# Mutating a nanobody against a Gemmobacter ATP-binding protein

The nanobody covers a largely helical surface of an ATP-binding protein from Gemmobacter, where acidic side chains lie among exposed leucines. All structures and effects on binding described here come from computation, not experiment.

Target sequence: MVFERSHFRADPVSVRAALQRFEQGSVLGPLGADHRDCVLLVLAEVLNNVAEHAYAGDAGPVAVALRLRGRSIEARVVDRGGVAPALGIGRACDPLALPEGGFGTGLIRTLASGICQESRMGCNILQFRMDVDNVA

Starting nanobody: QVQLVESGGGLVQAGGSLRLSCAASGSISSKSAFGWYRQAPGKQRELVAAIFGRRGTFYADSVKGRFTISRDNAKNTVYLQMNSLKPGDTAVYYCNLGLLRVYTLESYWGQGTQVTVSS

The predicted pose of the binder on its target:
Amino acid sequence: MVFERSHFRADPVSVRAALQRFEQGSVLGPLGADHRDCVLLVLAEVLNNVAEHAYAGDAGPVAVALRLRGRSIEARVVDRGGVAPALGIGRACDPLALPEGGFGTGLIRTLASGICQESRMGCNILQFRMDVDNVA
Amino acid sequence: QVQLVESGGGLVQAGGSLRLSCAASGSISSKSAFGWYRQAPGKQRELVAAIFGRRGTFYADSVKGRFTISRDNAKNTVYLQMNSLKPGDTAVYYCNLGLLRVYTLESYWGQGTQVTVSS
Repeated sequence: MVFERSHFRADPVSVRAALQRFEQGSVLGPLGADHRDCVLLVLAEVLNNVAEHAYAGDAGPVAVALRLRGRSIEARVVDRGGVAPALGIGRACDPLALPEGGFGTGLIRTLASGICQESRMGCNILQFRMDVDNVA
Repeated sequence: QVQLVESGGGLVQAGGSLRLSCAASGSISSKSAFGWYRQAPGKQRELVAAIFGRRGTFYADSVKGRFTISRDNAKNTVYLQMNSLKPGDTAVYYCNLGLLRVYTLESYWGQGTQVTVSS
């Protein structure tokens, strides 16, 4: 039911501003603090990977959409970089194709489900879900 | 500026138990997640368990029901209680800390501790 969308440049200042806006926004704001913080950690990991890798160190556009559906946060992250994010997810929605990773892929793989990454029409698209508990 | 020190590894017989500890030096925020990863020779590193916030936990299917992650915030320490150990649990275990400080992600790794499970 609740949606939030943001479009910004993939640079550290813009990423921090976007995370702050999402924390206080309509999707994450109502969550219990632990789950909101968990989603913010995963988003930070995803967006830092885009900022570091998708544009070879240059800032480029990124769009984030968040949706609360039942007991899940659904997320979609789209960039137009020439390099897929270092999430280690193949171009198909196949979690078994995930390569070895450090912190940058561990949180997503651990805390998110339905992870799907593809590249088409000049865009890299990452989708995932995170289950949330009732508000404490 | 945060250092992680793992301890508690060693040699144990199959069916035995070990408790790993990871102590963080320095100040950490409550917006943080600890993870335990393991890597066996010739294998990719895998996440074993994670704890986030005060009570959120995750376990890999291969260890669910046998391993328990816990956190002592007063000591900045995370624990992995490993019960019913199997030879397949043999690996170097690494502690990881991810924390969000004023919307900036920081990530730290320990040097690892060896766990060897004999048959």

Numbering is sequential along each chain and follows no antibody scheme. Each round mutates the parent sequence, meaning the best binder so far.

## Round 1: A33L and L97D

Problem: What follows from A33L in CDR1 and L97D in CDR3?

Solution: Predicted binding is greatly reduced, and the parent sequence stays. The larger L33 rests against target L41, which alanine only grazed, while D97 loses a faint contact with target F103. The binder adopts a different pose, and either mutation could be responsible.

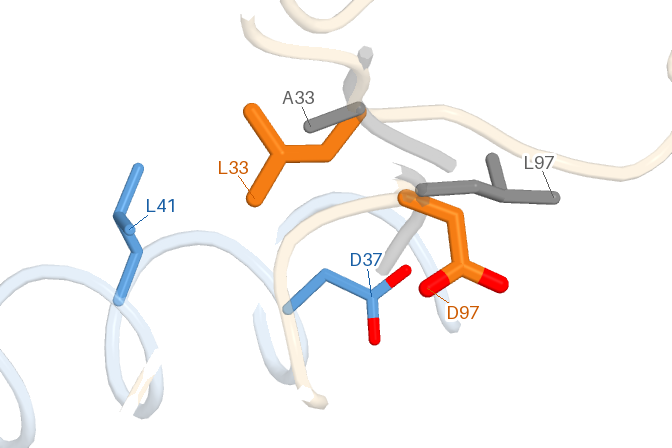
A33L and L97D near target D37 and L41, with the old binder laid onto the new pose, old side chains gray, new ones orange and target residues blue. Each close-up shows one of several predicted models, with close polar atoms joined by dashes; the text goes by what most predictions agree on, which may be fewer bonds.

## Round 2: G98P, T104S and L105I

Problem: How does CDR3 respond to G98P, T104S and L105I?

Solution: The variant ranks far lower and is dropped. Binder L105 originally lies against target E45 and F103, while the other two positions make only glancing contact. No reliable pose emerges, perhaps because proline restricts a backbone that glycine left flexible.

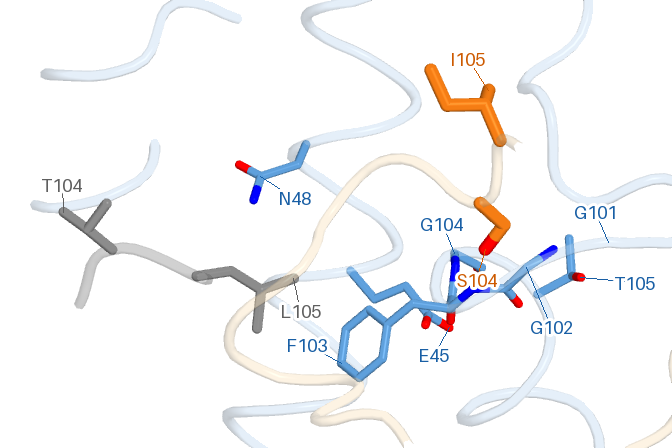
L105I and T104S laid onto the earlier pose, near target E45, N48 and F103.

## Round 3: R54E and S107E

Problem: What do two glutamates do, R54E in CDR2 and S107E in CDR3?

Solution: Predicted binding is essentially unchanged, and neither is kept. Binder position 54 loses a marginal contact with target D34, and position 107 loosens against target F103. Neither original side chain seems essential.

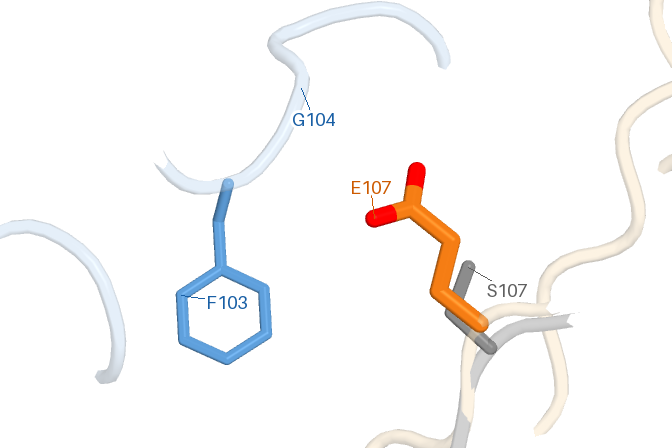
S107E beside target F103 and G104.

## Round 4: K31R, N96V and Y103A

Problem: How does K31R in CDR1 fare with N96V and Y103A in CDR3?

Solution: The combination is expected to hurt greatly and is discarded. In the parent sequence, K31 forms salt bridges with target E23 and D37, and N96 meets target F103. Binder Y103 lies across target R16, L19, Q20 and E23, hydrogen bonding to E23. Losing that ring is plausibly costly, but the variant has no dependable pose to inspect.

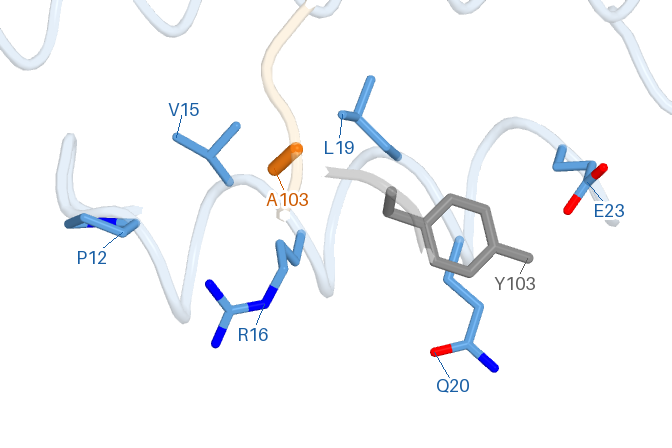
Y103A laid onto the earlier pose, near target R16, L19, Q20 and E23.

## Round 5: F52K, R55N and L105M

Problem: What happens with F52K and R55N in CDR2, plus L105M in CDR3?

Solution: Predicted affinity is much lower, so the parent sequence stands. Binder K52 keeps target C38 but trades L111 for D37, and N55 makes no lasting contact. Binder M105 meets target A44 and E45, but both it and binder S107 lose target F103. Reduced hydrophobic packing may explain the drop.

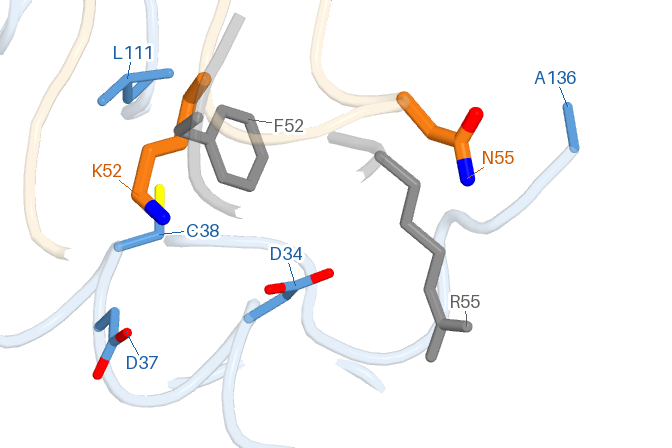
F52K and R55N near target D34, D37, C38 and L111.

## Round 6: L105Q

Problem: What does L105Q in CDR3 do alone?

Solution: It sharply reduces predicted binding and is rejected. A polar amide replaces the leucine that lay against target E45 and F103, and the binder can no longer be placed with confidence. This single change suggests that the position needs nonpolar character.

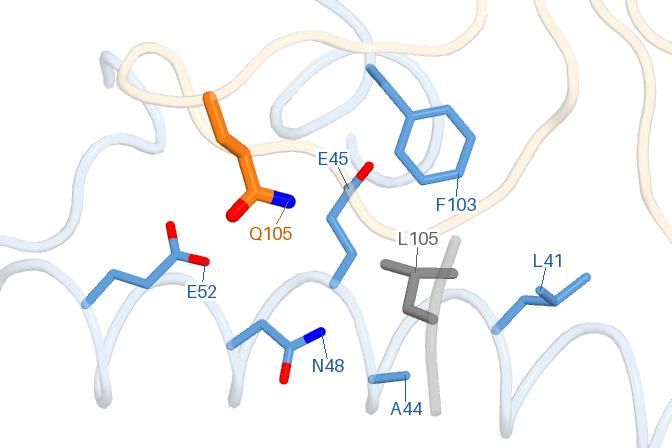
L105Q laid onto the earlier pose, near target A44, E45 and F103.

## Round 7: K31S, F58H and N96G

Problem: What comes of one mutation per CDR: K31S, F58H and N96G?

Solution: The design ranks lower and is set aside. Binder S31 hydrogen bonds to target D37, H58 bonds to the backbone of target T110, and G96 only brushes target F103. The new bonds may not repay the loss of lysine's two salt bridges and the packing against F103.

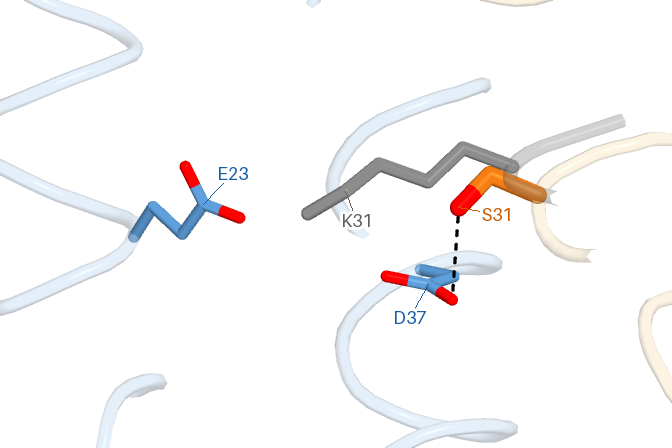
K31S beside target E23 and D37.

## Round 8: R55V and L99Q

Problem: How do R55V in CDR2 and L99Q in CDR3 fare?

Solution: Predicted binding is improved, and both enter the parent sequence. Binder V55 settles against target D34, which arginine only skimmed, and neighboring R54 gains a salt bridge to that aspartate. Position 99 still just grazes target L41. The contacts point toward CDR2, although neither mutation is tested alone.

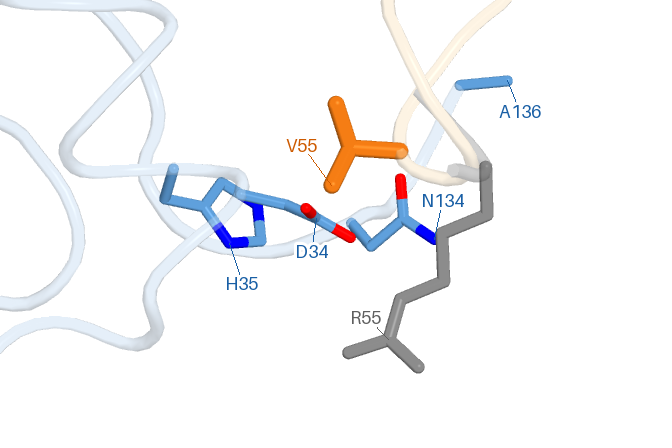
R55V near target D34, H35, N134 and A136.

## Round 9: S107W

Problem: What is the effect of S107W in CDR3?

Solution: Predicted affinity is higher, and the mutation is carried forward. Where serine met target F103, the broad indole reaches target T105, L107 and I108. The pose shifts, and binder framework Y37 hydrogen bonds to the backbone of target G106 and L107. Extra buried surface and these bonds probably contribute.

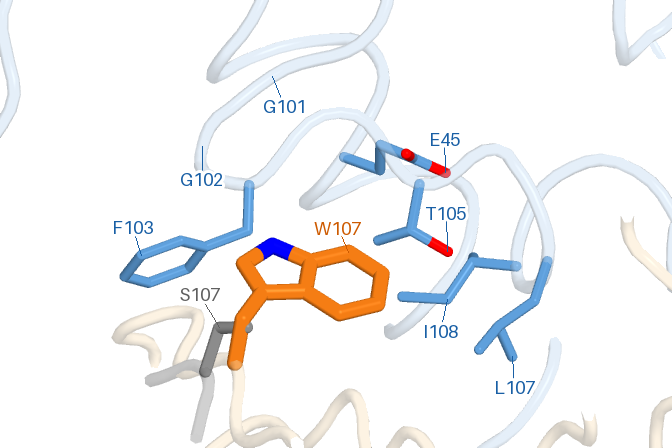
S107W near target F103, T105, L107 and I108.

## Round 10: G98R

Problem: What does G98R in CDR3 change?

Solution: The design ranks about the same and is not adopted. Glycine scarcely reached the target, whereas arginine forms a salt bridge with target E45 and leans on L107. However, binder Y37 loses both hydrogen bonds and binder L47 leaves target T110, so gains and losses may cancel.

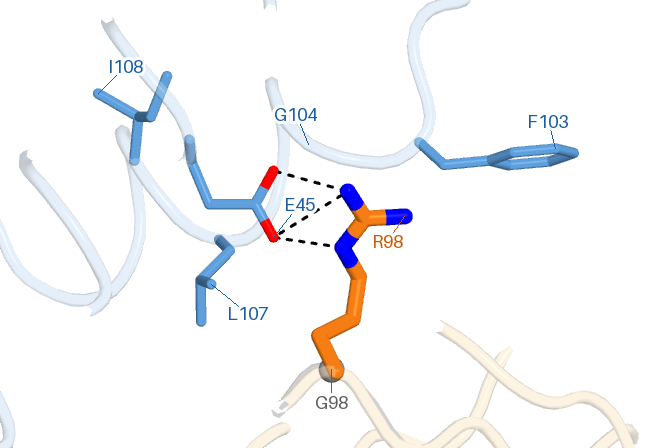
G98R near target E45, L107 and I108.

## Round 11: R54K and T104G

Problem: What follows from R54K in CDR2 with T104G in CDR3?

Solution: The pair is expected to hurt, and the parent sequence stays. Binder K54 touches target D34 without arginine's salt bridge, and G104 loses a faint contact with target R16. Binder Y37 also loses its hydrogen bonds, which may add to the cost.

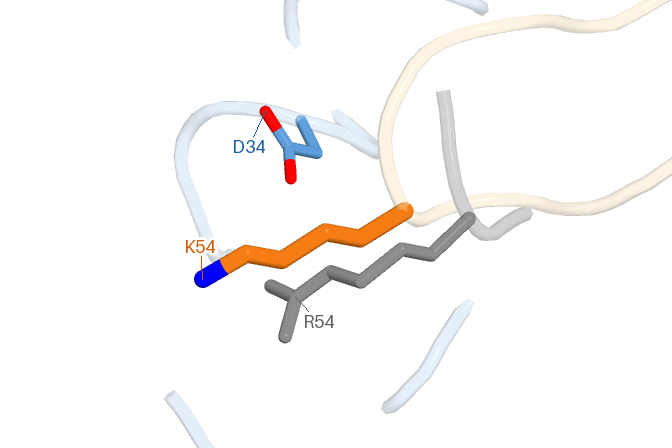
R54K beside target D34.

## Round 12: G56E, N96D and Y103M

Problem: How does G56E in CDR2 fare with N96D and Y103M in CDR3?

Solution: Predicted binding is greatly reduced, and none is kept. Binder E56 gains a hydrogen bond to target N134, while D96 loses one to target T105. Binder M103 covers the same residues as tyrosine but lacks its bond to target E23. Adding two negative charges near an acidic surface may also be unfavorable.

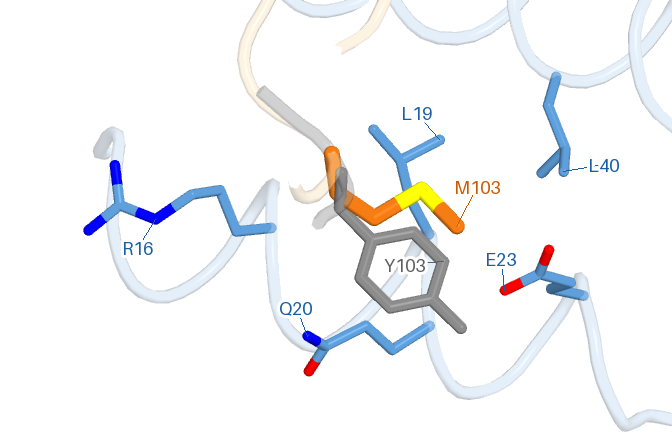
Y103M near target R16, L19, Q20 and E23.

## Round 13: F34I, G98H and L105P

Problem: What happens with F34I in CDR1, plus G98H and L105P in CDR3?

Solution: Predicted affinity is lower, so all three are dropped. Binder positions 34 and 98 make little contact before or after, and position 105 moves from target E45 to N48. Binder Y37 loses its hydrogen bonds, possibly because proline reshapes CDR3.

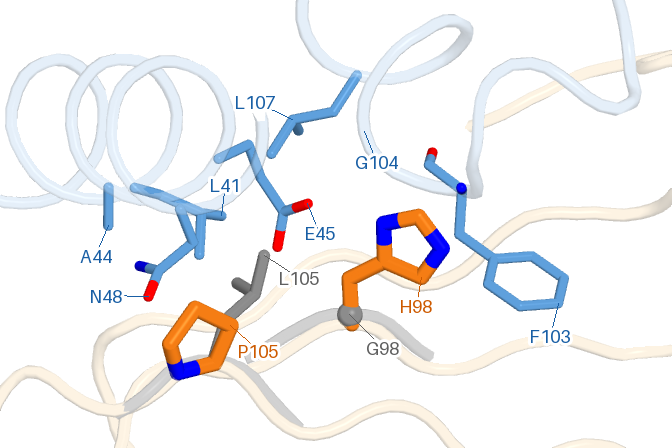
L105P and G98H near target E45, N48 and L107.

## Round 14: R54K, V55G and G98R

Problem: What comes of R54K and V55G in CDR2 with G98R in CDR3?

Solution: The design ranks higher and becomes the parent sequence. In a shifted pose, binder K54 and G55 offer backbone hydrogen bonds to target D34, replacing the salt bridge and valine packing. Binder R98 pairs with target E45, hydrogen bonds to T105 and rests on L107. G98R alone was neutral and R54K appeared in a lower-ranked pair, so glycine's flexibility may let them work together, though V55G is never isolated.

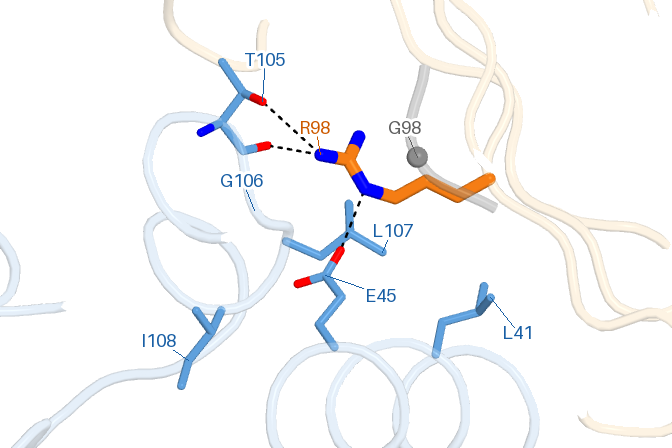
G98R near target E45, T105 and L107.

## Round 15: K54L, G56D and F58Y

Problem: How does CDR2 respond to K54L, G56D and F58Y?

Solution: These mutations are expected to hurt badly and are discarded. The pose shifts, and binder positions 54 and 56 lose their backbone bonds to target D34, which may repel the new aspartate. Binder Y58 retains target T110 but loses L111 and N134.

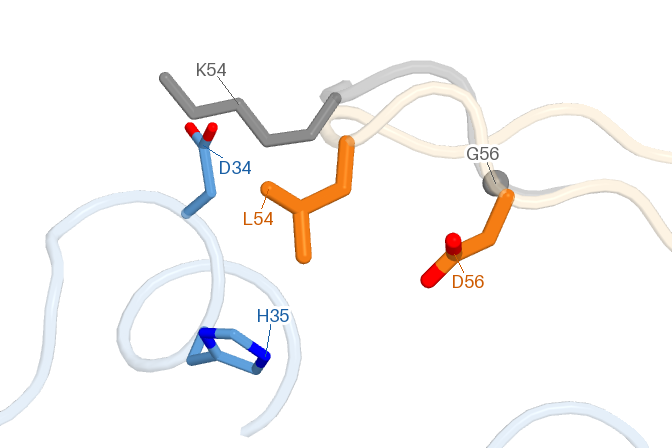
K54L and G56D near target D34 and H35, with the old binder laid onto the new pose.

## Round 16: S32D, G56V and Y103R

Problem: What do S32D in CDR1, G56V in CDR2 and Y103R in CDR3 do?

Solution: The variant ranks far lower, and the parent sequence stands. Binder S32 only grazed target L41, but G56 bonded to target D34 and Y103 covered the helix bearing target R16. Valine might distort CDR2 and arginine might repel R16, but there is no trustworthy pose to confirm either.

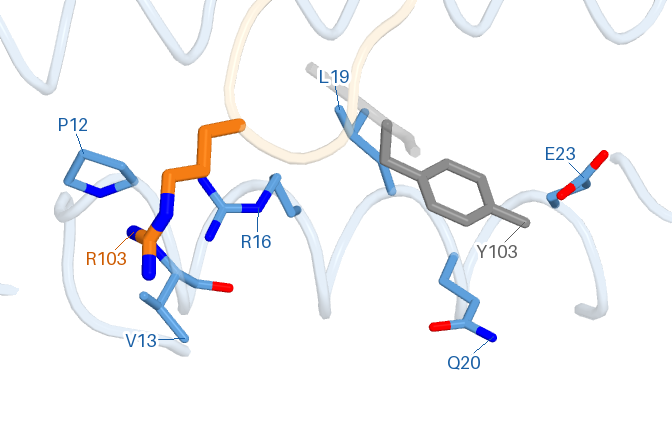
Y103R laid onto the earlier pose, near target R16, L19, Q20 and E23.

## The resulting design: R54K, R55G, G98R, L99Q and S107W

The best design comes from round 14 and ranks far higher than the start, with a confidently predicted interface.

Final nanobody: QVQLVESGGGLVQAGGSLRLSCAASGSISSKSAFGWYRQAPGKQRELVAAIFGKGGTFYADSVKGRFTISRDNAKNTVYLQMNSLKPGDTAVYYCNLRQLRVYTLEWYWGQGTQVTVSS

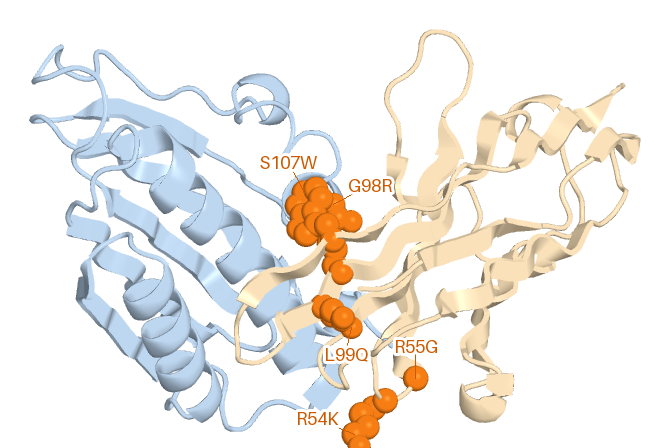
The final complex, with the target pale blue, the binder pale orange and side chains that differ from the start as orange spheres.

## What does this target want from a binder?

The predictions favor a partner for each of the site's main acidic residues. Target D34 takes backbone hydrogen bonds from the binder's glycine-rich positions 53 to 56. Target E23 pairs with binder K31 and Y103, and target E45 with binder R98, which accompanies a predicted gain only alongside the CDR2 changes.

They also favor large nonpolar side chains on the binder: leucine at 105, tryptophan at 107 (which ends up against target E45) and, less certainly, the existing aromatic rings at 52, 58 and 103.

The clearest mutation to avoid is L105Q. Every variant replacing binder K31, G56, N96 or Y103 also ranks lower, although each carries other mutations that may share the cost.